User: My target is a bacterial acyl carrier protein: MKTEIRYGINAIRELLRATGRTPGDIFTEGFDPRDVDFGLSIIWAGLLWQNRDLTVEEVGDFCDEEDGRYVALIGEATEKLISAFRRSFGLKDDEESEGKN

My starting design is an 83-residue minibinder: SIRIRRERREVEGEYRIDILAVRRDNVSDVSVTVTDLETGESVIFDLRYENGEVVSIDASKEGASEASLILMMNMKEIHRVAQ

Predicted complex (target, then binder):
Amino acid sequence: MKTEIRYGINAIRELLRATGRTPGDIFTEGFDPRDVDFGLSIIWAGLLWQNRDLTVEEVGDFCDEEDGRYVALIGEATEKLISAFRRSFGLKDDEESEGKN
Amino acid sequence: SIRIRRERREVEGEYRIDILAVRRDNVSDVSVTVTDLETGESVIFDLRYENGEVVSIDASKEGASEASLILMMNMKEIHRVAQ
Repeated sequence: MKTEIRYGINAIRELLRATGRTPGDIFTEGFDPRDVDFGLSIIWAGLLWQNRDLTVEEVGDFCDEEDGRYVALIGEATEKLISAFRRSFGLKDDEESEGKN
Repeated sequence: SIRIRRERREVEGEYRIDILAVRRDNVSDVSVTVTDLETGESVIFDLRYENGEVVSIDASKEGASEASLILMMNMKEIHRVAQ
């Protein structure tokens, strides 16, 4: 299984479908990686760009193949989801004119 | 008016978070420093809240997977301080 995580708009759409939460909702409330139902959904959505037929169960099985894989993947997924969220807001922001809104 | 709040917590036994929130009207600018107590290294996250929702997050470093996870695990407390 290829493990490069990316969050494009289709990944965000699928995450919303699976969890009912937008990235804004996720970041406002946070999450606990011990909630593996949610954690696996996040990882799964980040892997879909390379394999659109991937299932959450397959991601779970992949995480089970090696101790620490889940933690490594959910950490990478979290960082990359933050980056994807920042890119969306950066497109509508004119911060180069100084000041905070 | 402007309201300033601070909080410091040790979390997950190995990390400390330091929260500084400055609120003006419906906007809160929040600085969260996640410190690894074993190494002393820190990552700073700058968050902006508008109307009680996070609208931006910027990290001081790339590749901060553990710090990002610590941030997410503590967002309820960060949100509470940001109010």

How does it sit?

Expert: The structures and binding changes here are all computed, with nothing measured. On the binder's fifth strand, V54 and I57 cover target F27, and D58 forms a salt bridge with target R86. The loop backbone at binder G63 and A64 hydrogen-bonds to target E79. The binder's helix then lays S65, S68, L69, M72, M73 and M75 across a largely nonpolar surface that includes target F31, P33, I74 and T78.

User: What do S65A and M72V do to the strength of the complex?

Expert: They are predicted to strengthen it, so this variant becomes the working design. A65 stays against target G75 but gives up serine's hydrogen bond to target E79. V72 keeps methionine's contacts with target F27, F31 and T78, and the backbone hydrogen bond to F31. Valine may fill that site with less flexibility to lose, though either mutation could be responsible.

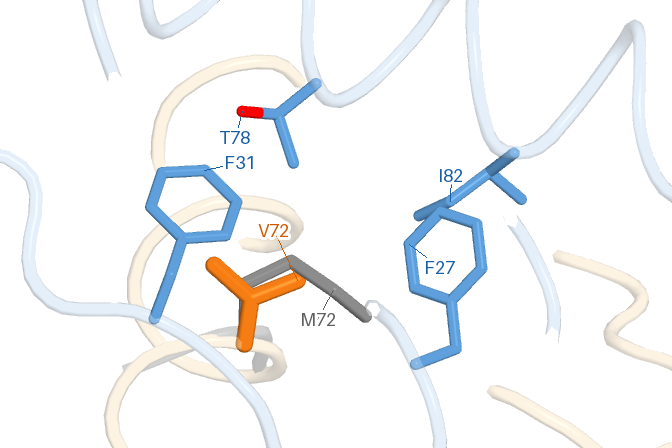
M72V is shown with target F27, F31 and T78, with the old side chain gray, the new one orange and target residues blue. Only one of the repeated predictions is pictured each time, with dashes for its possible hydrogen bonds; some don't hold up in repeat predictions, and the text doesn't count them.

User: Would A65V with L69N compromise the binder's hold?

Expert: Yes, likely severely: the model finds no reliable placement. A65 lies against target G75, where a branched valine may not fit. L69 covers target P33, I74 and G75, a greasy patch ill suited to polar asparagine.

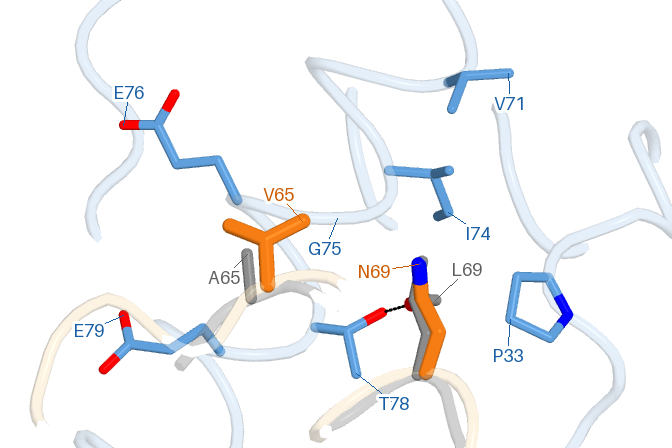
L69N and A65V appear with target P33, I74 and G75.

User: Is binding enhanced by S68H?

Expert: No, predicted binding is essentially unaltered. Histidine keeps serine's contact with target E79 and trades target T78 for I82, while binder L69 picks up T78. The changes may cancel, and S68 stays.

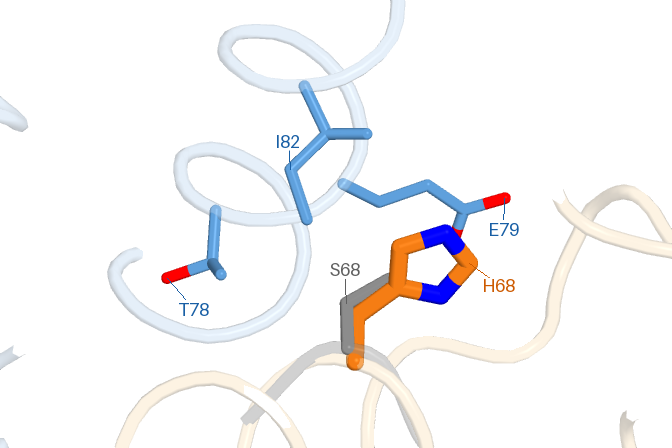
S68H is drawn with target T78, E79 and I82.

User: Can I order A65S with M75D without worrying about losing binding?

Expert: No, predicted binding drops sharply, and the binder's position becomes uncertain. The starting design accommodates serine at 65, so suspicion falls on M75D, which puts a charge where methionine touches target F27 and G30.

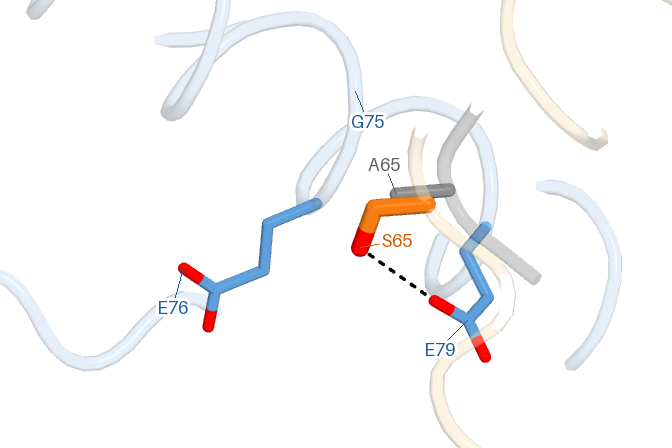
A65S appears beside target G75, E76 and E79.

User: Would you keep or drop E62D with S68D?

Expert: Drop it; modelled binding suffers badly. D68 retains serine's contacts and adds target I82, but brings a negative charge close to target E79. Repulsion could explain why binder A64 loses its hydrogen bond to E79. Binder D58 also loses its packing against target R86, while loop position 62 stays peripheral.

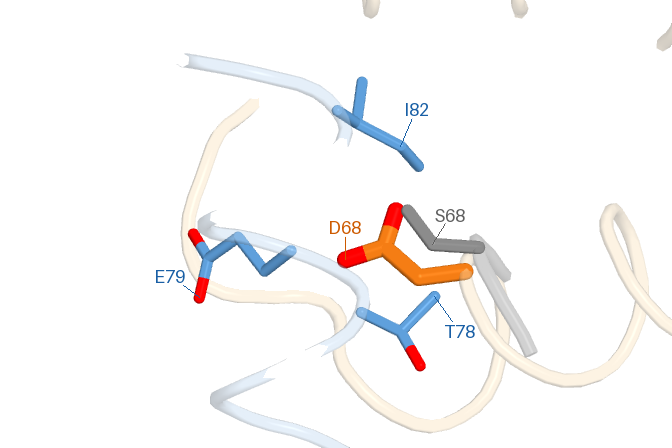
S68D is shown with target T78, E79 and I82.

User: Is the variant with I17L and S56E a poorer binder than the working design?

Expert: No, it is predicted to be better, and both mutations carry forward. Strand position 17 has no lasting target contact before or after, and position 56 only grazes target F85 either way. Binder L69 gains contact with target F31, but the contacts offer no clear explanation.

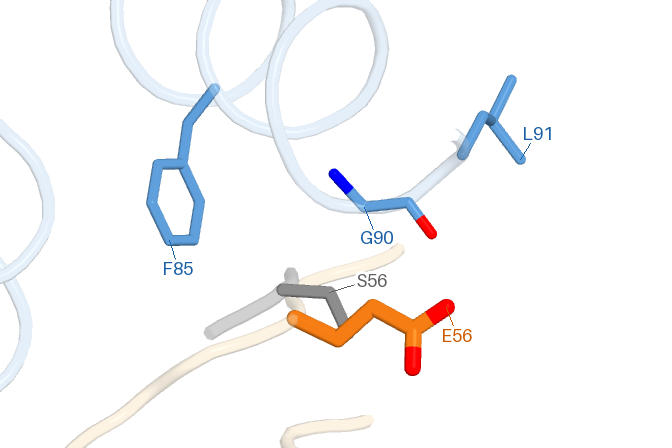
S56E is drawn near target F85, G90 and L91.

User: What do E53H and L69Y do to the strength of the complex?

Expert: They weaken it greatly in the prediction. Strand position 53 still just brushes target T28. Y69 keeps target P33 and I74 but exchanges target F31 for V71, and binder V72 loses its backbone hydrogen bond to F31. The larger ring may push the helix out of place.

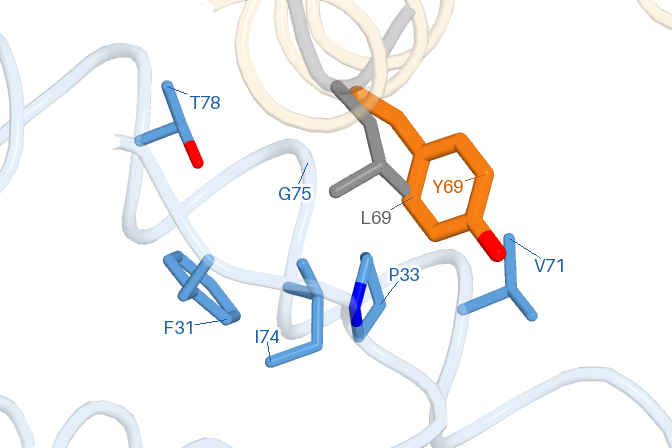
L69Y appears among target F31, P33, V71 and I74.

User: Would A64P with L69D compromise the hold?

Expert: Yes, probably drastically, as no convincing complex is predicted. Proline lacks the backbone NH that A64 can offer target E79, and aspartate puts a charge where leucine meets target F31, P33 and I74. Either could suffice.

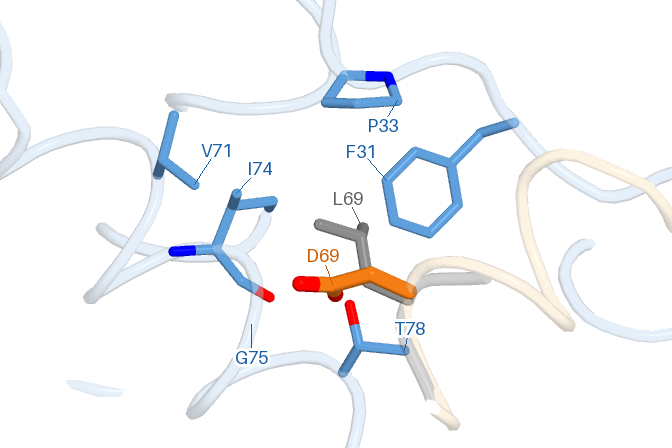
L69D, laid onto the earlier design's pose, is shown with target F31, P33 and I74.

User: Does A64F enhance binding?

Expert: No, computed binding is about the same. F64 keeps the backbone hydrogen bond to target E79 and adds packing against E79 and target I82. However, binder D58, S68 and L69 each lose a contact, perhaps offsetting the gain. A64 remains.

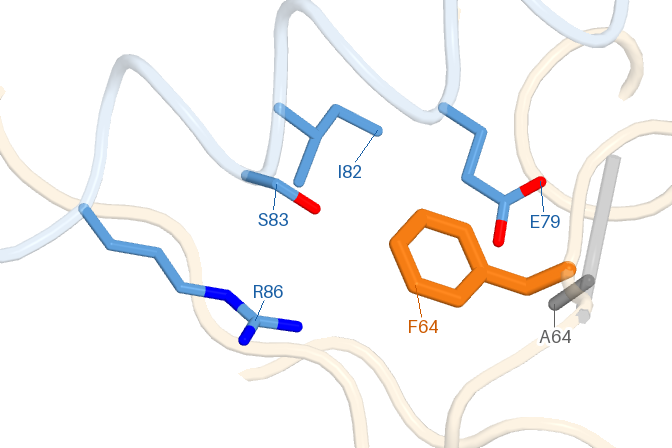
A64F is drawn with target E79, I82 and R86.

User: Can I order M75A without risking binding?

Expert: Yes, predicted binding improves, making this the working design. Methionine rests against target F27 and G30, whereas alanine only skims that stretch. Binder F45 now reaches target I82 and binder K76 reaches target E29, although L69 loses target F31. Removing bulk may let the helix settle more favorably.

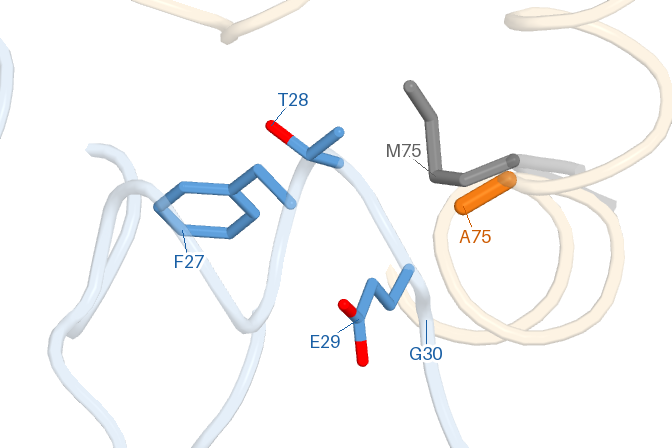
M75A appears beside target F27, T28, E29 and G30.

User: Should I keep or drop L71I with H79A?

Expert: Either way; predicted binding hardly shifts, so the working design stands. Binder position 71 loses a faint contact with target I82, and binder position 79 only grazes target T28 before and after. Both helix positions seem marginal to the interface.

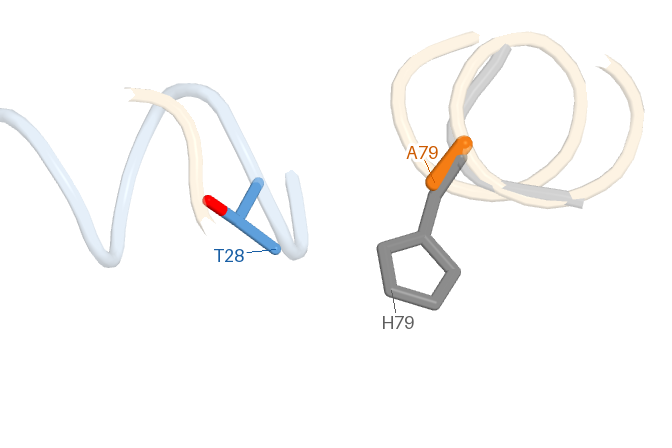
H79A is shown near target T28.

User: Is the variant with S68H and K76R a poorer binder than the working design?

Expert: Yes, it is predicted to be poorer. R76 adds a salt bridge to lysine's contact with target E29, and H68 again trades target T78 for I82. But binder F45, I57 and V72 lose contact with target I82, F85 and F27, respectively, which may outweigh the bridge. S68H alone is neutral in an earlier design, so arginine or the combination may be responsible.

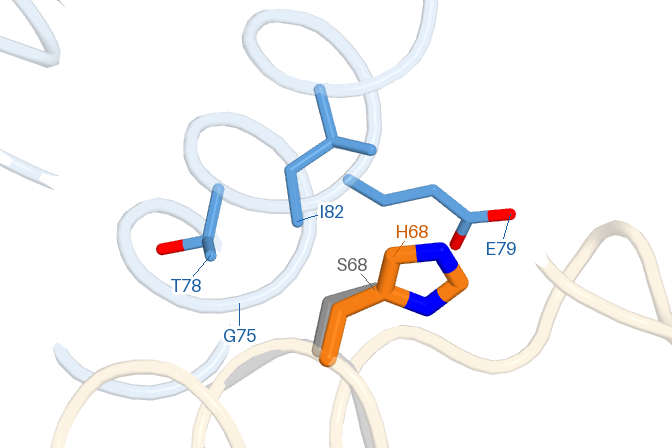
S68H is drawn with target G75, T78, E79 and I82.

User: How do A65L and K76Q affect the strength of the complex?

Expert: The model has them weakening it substantially. L65 spreads from target G75 onto E76 and E79, but the backbone hydrogen bonds from binder positions 64 and 65 to E79 disappear, suggesting crowding. Q76 replaces lysine's packing against target E29 with a hydrogen bond to its backbone, and gives up a positive charge.

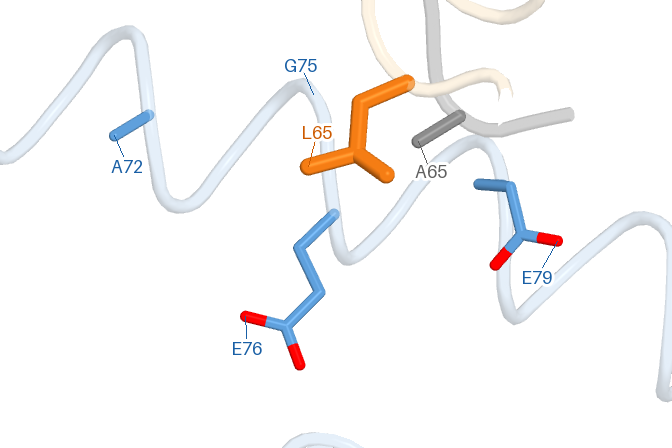
A65L appears with target G75, E76 and E79.

User: Would L69F with K76Y compromise the hold?

Expert: Yes, the predicted hold is much weaker. F69 touches target P33 and I74 as leucine does, while Y76 largely leaves target E29. Backbone hydrogen bonds from binder A65 to target E79 and binder V72 to target F31 both vanish, so the rings may be displacing the helix.

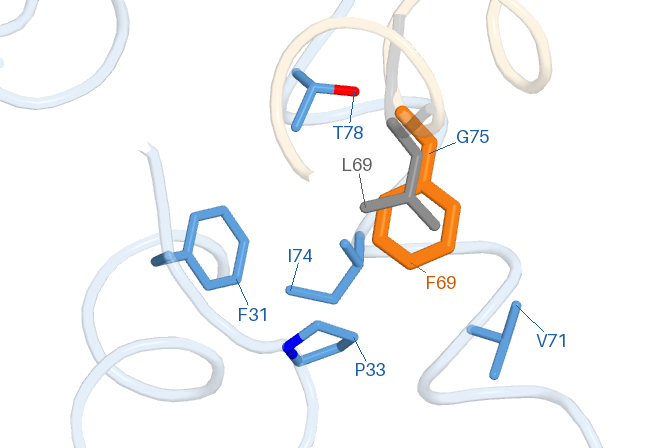
L69F is shown among target F31, P33 and I74.

User: Is binding enhanced by D58Y with L69Y?

Expert: No, it is greatly diminished in the prediction, with no dependable binding position. Y58 cannot make aspartate's salt bridge with target R86, and Y69 again puts a bulky ring where leucine meets target P33 and I74. Their effects can't be separated.

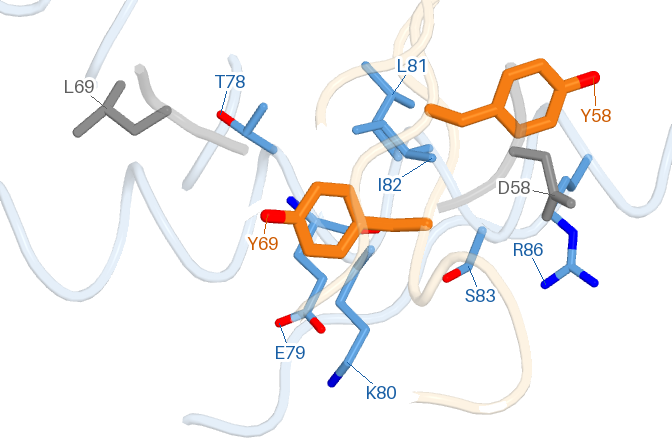
L69Y and D58Y, laid onto the earlier design's pose, appear with target T78, I82 and R86.

User: Can I order A64G with M73N without losing binding?

Expert: No, modelled binding drops. G64 keeps the backbone hydrogen bond to target E79, and N73 still touches target P33, so the contacts explain little. Glycine may loosen the loop, or asparagine may suit the nonpolar proline less well than methionine does.

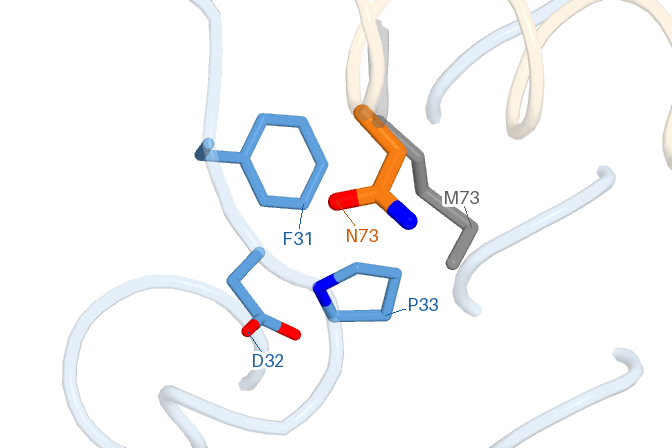
M73N is drawn beside target F31, D32 and P33.

User: Which design comes out best, and what does this target want?

Expert: The best carries I17L, S56E, S65A, M72V and M75A: SIRIRRERREVEGEYRLDILAVRRDNVSDVSVTVTDLETGESVIFDLRYENGEVVEIDASKEGAAEASLILVMNAKEIHRVAQ

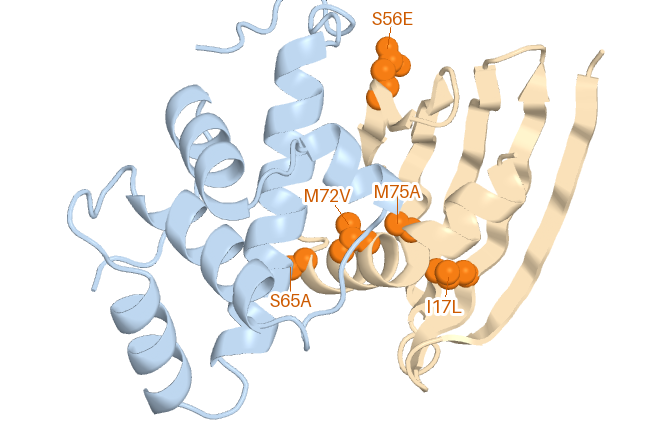
The final complex shows the target in pale blue, the binder in pale orange and side chains that differ from the start as orange spheres.

Its interface is modelled confidently, and it is predicted to bind far better than the starting design.

The predictions favor nonpolar side chains over the target's hydrophobic surface: binder F45, V54 and I57 against target F27, I82 and F85, binder V72 against target F27, F31 and T78, and binder L69 and M73 around target P33. Alanine suits binder positions 65 and 75. Polar anchors complete the interface, with binder D58 paired with target R86, the binder backbone at 63 to 65 bonded to target E79, and that of V54 and V72 bonded to target T28 and F31. Binder K76 lies against target E29.

The predictions argue against larger side chains at binder 65, acids at 68 or 75, proline at 64, and polar or aromatic replacements for L69, though each appears only alongside another mutation. Extra contacts seem worth little when they cost the existing packing or backbone hydrogen bonds.